# Designing a nanobody against an actinomycete acyl carrier protein

This site poses a mixed chemical problem: greasy side chains (Ile9, Phe13, Leu37, Leu45) lie beside acidic ones (Asp8, Asp35, Glu41), so a binder must bury the former without leaving the latter unanswered. The target is an acyl carrier protein from Actinomycetes, a family that carries growing acyl chains on a flexible arm attached to a conserved serine. The binder is a nanobody.

Target sequence: MWDAQFEDILRGFLPFIEPDEELGADASLRDLGLDSLGTVELLALLEGTYGVRFVDDALTMETFATPATLWKTLTQMT

Starting nanobody sequence: QVQLQESGGGLVQAGGSLRLSCAASGSVTSGNRMGWYRQAPGKQREFVAISTRSVNYEAGSVKGRFTISRDNAKNTVYLQMNSLEPEDTAVYYCNVIARGAYYWGQGTQVTVSA

Backbone model:
Amino acid sequence: MWDAQFEDILRGFLPFIEPDEELGADASLRDLGLDSLGTVELLALLEGTYGVRFVDDALTMETFATPATLWKTLTQMT
Amino acid sequence: QVQLQESGGGLVQAGGSLRLSCAASGSVTSGNRMGWYRQAPGKQREFVAISTRSVNYEAGSVKGRFTISRDNAKNTVYLQMNSLEPEDTAVYYCNVIARGAYYWGQGTQVTVSA
Repeated sequence: MWDAQFEDILRGFLPFIEPDEELGADASLRDLGLDSLGTVELLALLEGTYGVRFVDDALTMETFATPATLWKTLTQMT
Repeated sequence: QVQLQESGGGLVQAGGSLRLSCAASGSVTSGNRMGWYRQAPGKQREFVAISTRSVNYEAGSVKGRFTISRDNAKNTVYLQMNSLEPEDTAVYYCNVIARGAYYWGQGTQVTVSA
């Protein structure tokens, strides 16, 4: 679904995911430990890595809800 | 738990270089995001750089002058700071995201004189 780089980046911001635990497409990022500070850093890292800019209408609570919604929004910024 | 120890700060003239180190102990792996922040007197803490398993990123204000790197065997992250300017004067903090929390070091002072 998403590429390996996206997963490596995202896992780094999820303190509750175990190293061998599969990152489910519908898993709650908040439940896995993504908080407001982590979200700001994750946004900056994704923008730099993928050469995109998240605009206001892409910055919703739904965008950062799950890996799938974040990936979908990221790819739509191309 | 996780403990962080920063080192490498000090006084340097403008145009000079410093290398900061942050060693993490405890439950930290190469998959945990490590990073650097700084706080100048009277200002809010500012993001400087992040290292993840596969990607490093430096904030735009320091891009090209500062480089983050990581030695995973030692769980240590480095910040190479070149072309230092007086505006870079701050306490530099290391942090890591691990074990359900953000962990912060006590900070190391960097002072850049004109």

Both chains are numbered sequentially, so nanobody positions may differ from antibody numbering schemes. All structures and binding effects here are computed predictions, and no experiment has tested them.

In the starting model, binder Arg33 paired with target Glu41 and lay against Gly12 and Phe13. Binder Tyr37 hydrogen-bonded to Glu41. From CDR2, Ile50, Val55 and Tyr57 covered apolar parts of the helices, while CDR3 supplied Ile97 against Phe13 and Pro15, and Tyr102 near Asp35. This was the first baseline.

## Arg53→Ser/Val55→Asp

This CDR2 double variant was predicted to be deleterious, so the baseline stayed. Arg53 had only grazed target Asp8, whereas Val55 had nestled against Gln5, Ile9 and Leu45. The variant's modeled pose was too uncertain to read new contacts. Asp55 probably put a charge where an apolar side chain suited Ile9 and Leu45, but the two mutations were not separated.

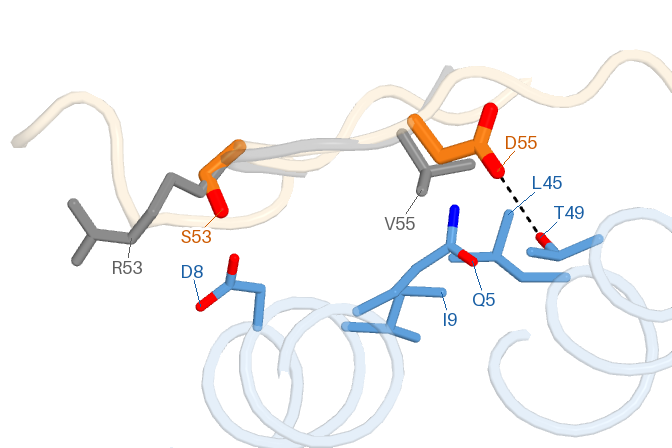
Val55→Asp and Arg53→Ser near target Gln5, Asp8, Ile9, Leu45 and Thr49, with the old side chains gray, the new ones orange and the target blue. In every panel, a dashed line is a polar contact in that particular model; a bond that most other predictions lack is treated as absent in the text.

## Val55→Ile/Ile97→Val

Predicted to be deleterious, this pair was also set aside. It enlarged the CDR2 side chain facing Gln5, Ile9 and Leu45 and trimmed the CDR3 one facing Phe13 and Pro15. Both positions stayed apolar, so a change in fit is a plausible cause, but without a dependable pose neither mutation can be singled out.

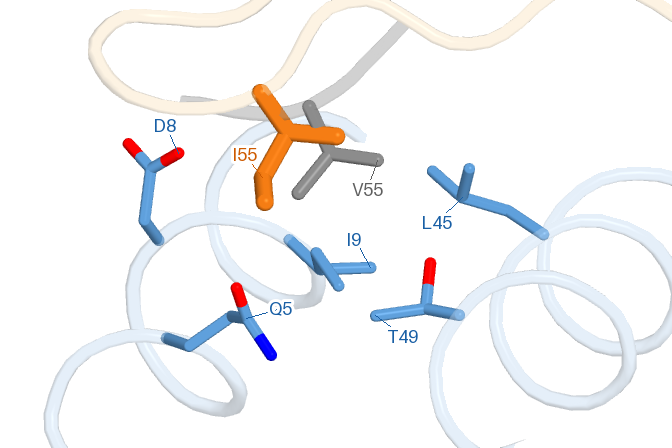
Val55→Ile near target Gln5, Asp8, Ile9, Leu45 and Thr49.

## Tyr102→Arg

This CDR3 mutation was predicted to be beneficial and became part of the baseline. Tyr102 had hydrogen-bonded to Asp35 and, through its side chain, to the backbone of Gly38, while also touching Leu37. Arg102 kept the Leu37 contact and formed salt bridges with both Asp35 and Glu41. A positive charge probably suits this acidic pair better than a neutral phenol.

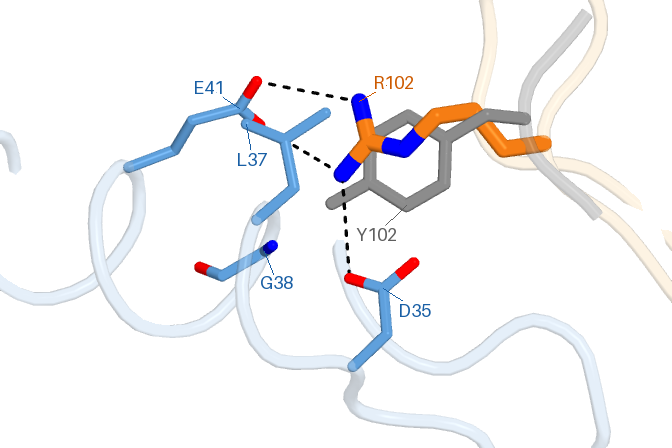
Tyr102→Arg near target Asp35, Leu37, Gly38 and Glu41.

## Ile50→Leu/Ile97→Gly

Here the prediction was strongly deleterious, and the Arg102 baseline was kept. Ile50 had lain against Phe13, Glu41 and Leu45, and Ile97 against Phe13 and Pro15. Glycine has no side chain to cover that second patch, which may account for much of the loss, although the pairing leaves the share of Leu50 unknown.

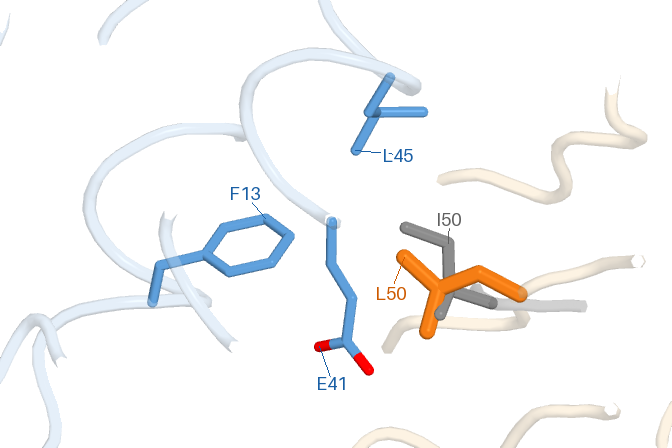
Ile50→Leu near target Phe13, Glu41 and Leu45.

## Gly100→Gln

The variant was predicted to be deleterious and was not carried forward. Gly100, in CDR3, joined its backbone to that of target Pro15 by a hydrogen bond. Glutamine introduced a long side chain at a spot that had none, and this extra bulk may have disturbed the close approach. The variant's own contacts could not be resolved.

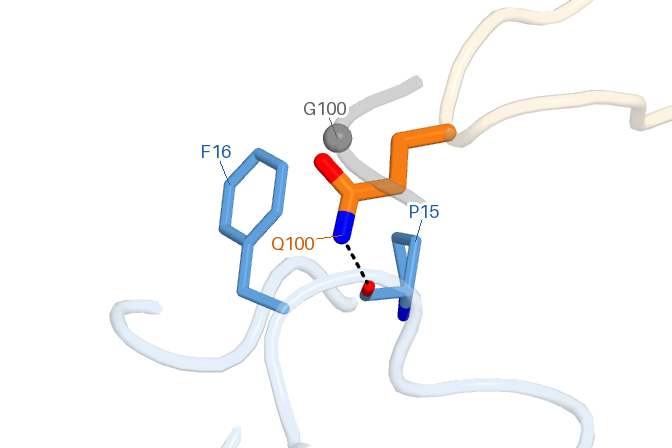
Gly100→Gln near target Pro15 and Phe16.

## Tyr57→Arg

On the same baseline, this CDR2 mutation was predicted to be deleterious and was dropped. Tyr57 had rested on Ala44 and Leu45. Arginine exchanged an aromatic ring for a flexible, charged chain, but no trustworthy pose emerged to show whether those contacts survived, so the cause remains open.

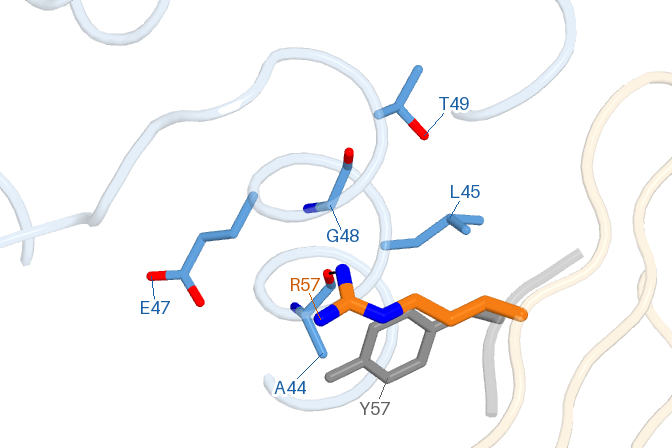
Tyr57→Arg near target Ala44, Leu45, Glu47, Gly48 and Thr49.

## Ser54→Thr/Gly100→Ala

This pair was predicted to be deleterious, leaving the baseline unchanged. Ser54 made only marginal contact with Asp8, while Gly100 held its backbone link to Pro15. Both mutations added a little bulk. Crowding at position 100 is a possible reason, but the pair does not isolate it, and the new interface was not reliably modeled.

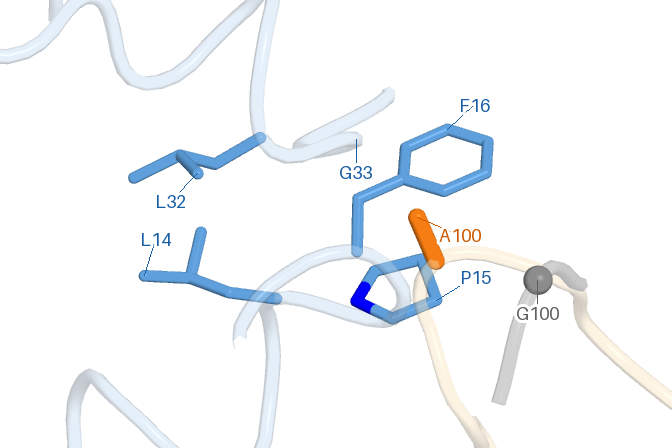
Gly100→Ala, laid onto the earlier design's pose, near target Leu14, Pro15, Phe16, Leu32 and Gly33.

## Arg33→Lys/Ile50→Tyr

Predicted to be strongly deleterious, this variant was rejected. Arg33, in CDR1, had paired with Glu41, touched Gly12 and Phe13, and used its backbone to hydrogen-bond to that of Gly12. Ile50 had covered Phe13, Glu41 and Leu45. Lysine kept the positive charge, so charge loss cannot be the explanation; the much larger Tyr50 may have fitted poorly, though the two effects are inseparable.

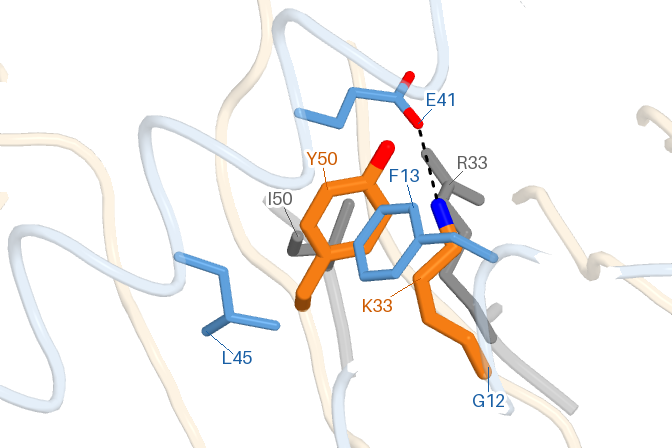
Arg33→Lys and Ile50→Tyr near target Gly12, Phe13, Glu41 and Leu45.

## Ile97→Tyr/Ala98→Thr

These neighboring CDR3 mutations were together predicted to be deleterious, and the baseline held. Ile97 had sat on Phe13 and Pro15, with Ala98 at the edge of Pro15. Tyrosine is bulkier and more polar than isoleucine, which may not have suited this small apolar contact. The uncertain pose gave no direct evidence, and Thr98 could have contributed.

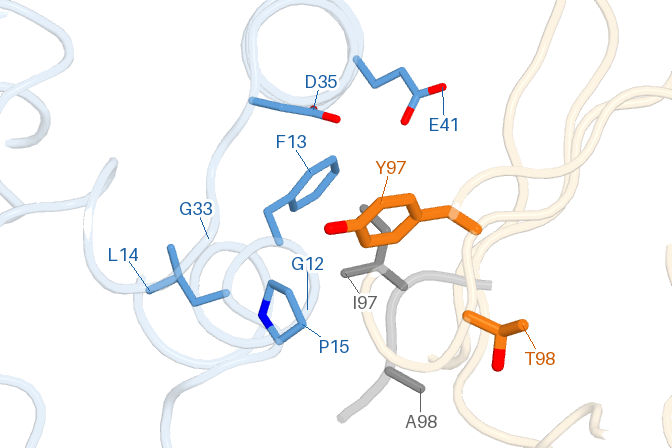
Ile97→Tyr and Ala98→Thr near target Gly12, Phe13, Leu14, Pro15, Gly33, Asp35 and Glu41.

## Thr52→Glu/Gly100→Glu

The double variant was predicted to be strongly deleterious and went no further. Thr52 had lightly touched Ile9, Phe13 and Leu45; Gly100 had kept its backbone bond to Pro15. Two added negative charges were probably unwelcome, one of them beside apolar residues and both on a binder facing an acidic site. Their separate effects are unknown.

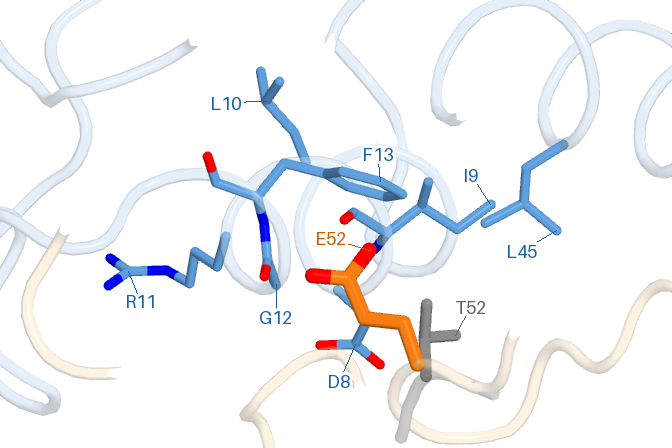
Thr52→Glu, laid onto the earlier design's pose, near target Asp8, Ile9, Leu10, Arg11, Gly12, Phe13 and Leu45.

## Ile97→Leu

Tested alone, this mutation was predicted to be deleterious, so Ile97 was retained. Leucine still lay against Phe13 and Pro15, just as isoleucine had. The two side chains have the same size and similar polarity, and the listed contacts do not explain the loss.

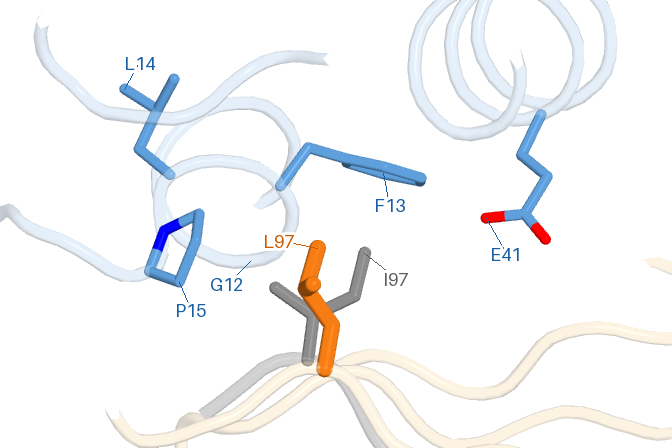
Ile97→Leu near target Gly12, Phe13, Leu14, Pro15 and Glu41.

## Ile97→Tyr

As a single mutation, this was predicted to be strongly deleterious and was discarded. It again replaced the aliphatic contact with Phe13 and Pro15, this time with Ala98 intact, so Thr98 was not needed for a loss. Tyrosine's size or polarity is a likely problem, though its new position was not confidently modeled.

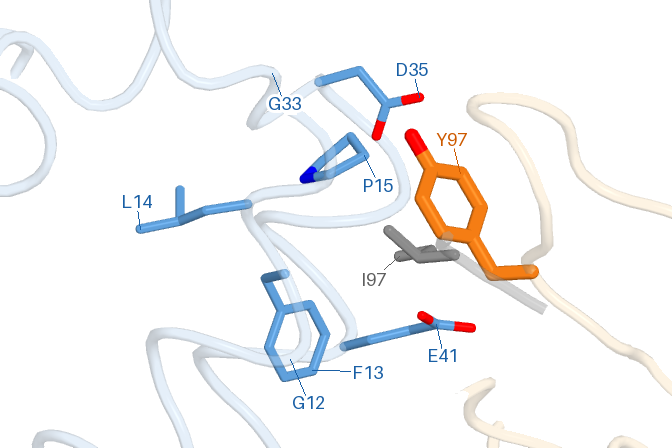
Ile97→Tyr near target Gly12, Phe13, Leu14, Pro15, Gly33, Asp35 and Glu41.

## Ile50→Leu/Tyr57→Arg

This CDR2 combination was predicted to be strongly beneficial, and both mutations entered the baseline. Leu50 kept contact with Glu41 and Leu45 but no longer with Phe13; Arg57 lay on Ala44 and Leu45, as Tyr57 had. Since Arg57 alone had been predicted to be deleterious, its value seems to depend on its partner. The contacts do not show why, and Leu50 was never tested alone.

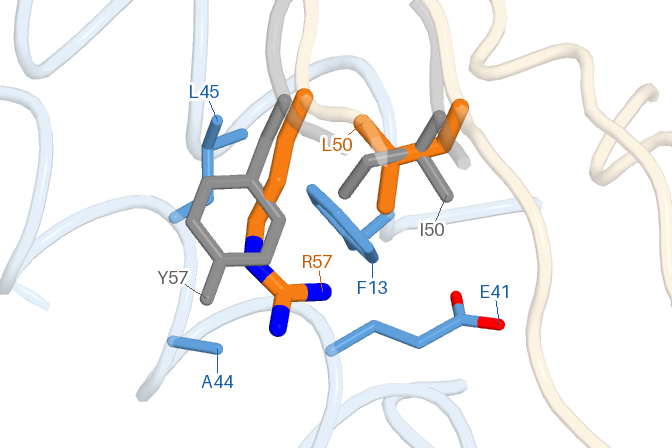
Ile50→Leu and Tyr57→Arg near target Phe13, Glu41, Ala44 and Leu45.

## Ser54→Arg/Arg102→Leu

Against the new baseline, this pair was predicted to be strongly deleterious and was not kept. Ser54 had only brushed Gln5 and Asp8, whereas Arg102 had bridged Asp35 and Glu41 and touched Leu37. Leucine cannot pair with those acids, which probably hurt, although Arg54 was changed at the same time.

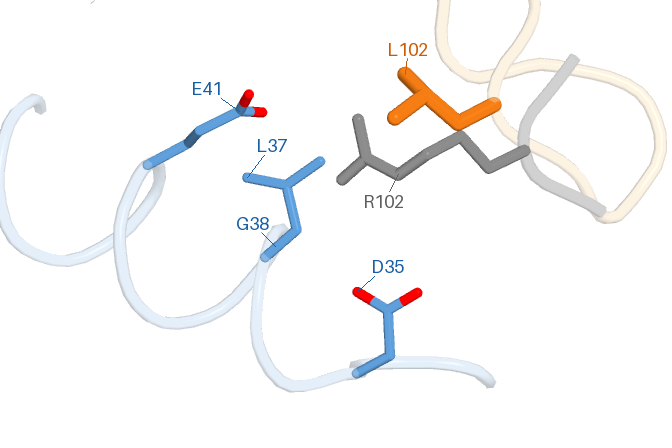
Arg102→Leu near target Asp35, Leu37, Gly38 and Glu41.

## Gly31→Arg/Arg99→Asn

Also predicted to be strongly deleterious, this variant left the baseline as it was. Gly31, in CDR1, had skimmed Arg11 and Gly12, and Arg99, in CDR3, had formed a salt bridge with Glu18. Asparagine gave up that charge pairing, while Arg31 brought positive charge toward Arg11. Either could have contributed.

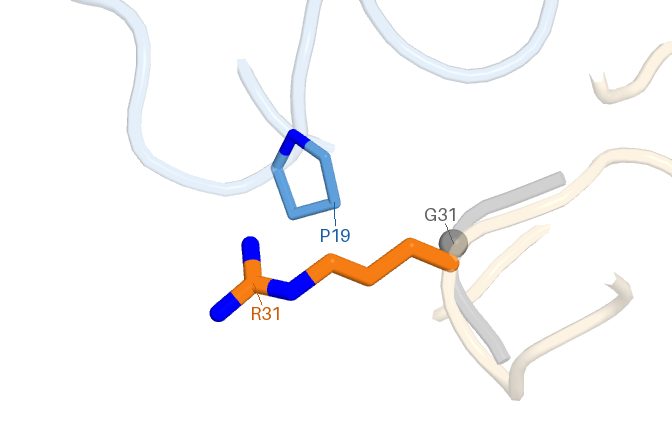
Gly31→Arg near target Pro19.

## Ile97→Leu on the Leu50/Arg57 baseline

Repeated in this new context, the mutation was predicted to be strongly deleterious and was again left out. Ile97 had still covered Phe13 and Pro15, but this time leucine's placement was unclear. So conservative a swap offers no obvious chemical reason for so large a loss.

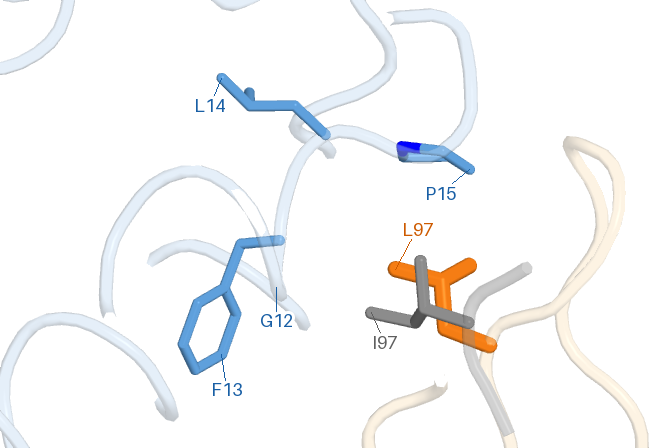
Ile97→Leu near target Gly12, Phe13, Leu14 and Pro15.

## Asn95→Asp/Ile97→Leu

Together, these CDR3 mutations were predicted to be strongly beneficial and were both adopted. Leu97 covered Phe13 and Pro15, as Ile97 had. Asp95 sat near Glu41, a like-charge proximity that should not help by itself. Arg99 exchanged its Glu18 salt bridge for a backbone-to-backbone hydrogen bond with Pro15. Leu97 alone had failed on this baseline, so the gain required Asp95, alone or in combination; the contacts do not settle which.

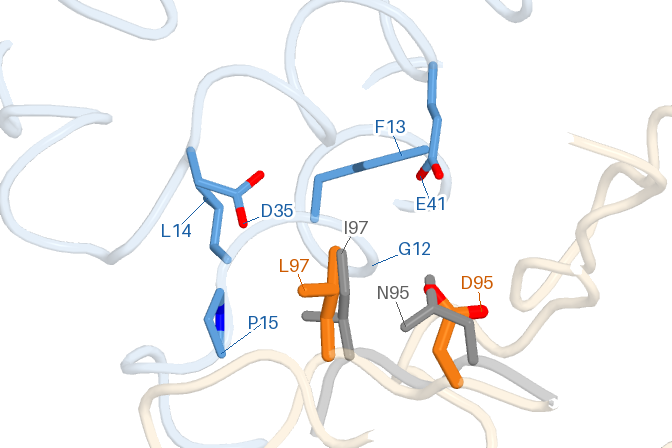
Asn95→Asp and Ile97→Leu near target Gly12, Phe13, Leu14, Pro15, Asp35 and Glu41.

## The final design

This last variant was the best overall, predicted to be strongly beneficial relative to the start. It carries Ile50→Leu, Tyr57→Arg, Asn95→Asp, Ile97→Leu and Tyr102→Arg.

Final nanobody sequence: QVQLQESGGGLVQAGGSLRLSCAASGSVTSGNRMGWYRQAPGKQREFVALSTRSVNREAGSVKGRFTISRDNAKNTVYLQMNSLEPEDTAVYYCDVLARGARYWGQGTQVTVSA

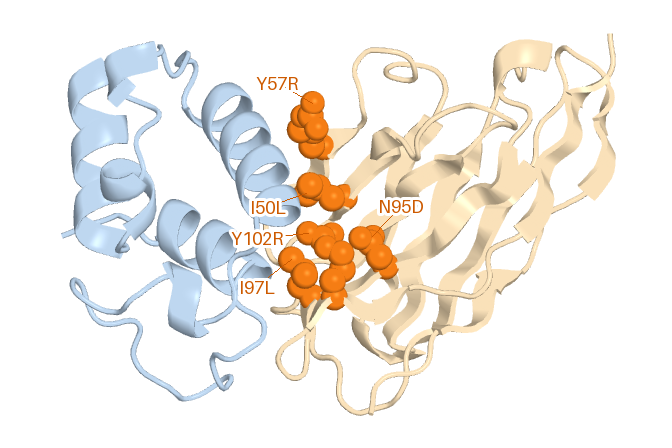
The whole final complex, with the target pale blue, the binder pale orange and the side chains that differ from the start shown as orange spheres.

## What this target wants from a binder

The predictions favor positive charge at position 102, where arginine can answer Asp35 and Glu41. Arg33 also pairs with Glu41 in the final model and is worth keeping, although lysine was tested only alongside another mutation.

Apolar side chains at 50, 55 and 97 cover the greasy surface. Valine is the safest choice at 55, though both alternatives came in pairs. At 97, avoid tyrosine, and treat leucine as dependent on context: it was favored only together with Asp95. Leu50 and Arg57 should likewise be kept as a pair, since Arg57 alone was unfavorable.

Glycine at 100 is best preserved for its backbone contact with Pro15: glutamine was unfavorable alone, as were alanine and glutamate in pairs. Added negative charge generally looks risky beside this acidic site, but Asp95 shows that it is no absolute rule. Testing Leu50 and Asp95 individually would resolve the largest remaining doubts.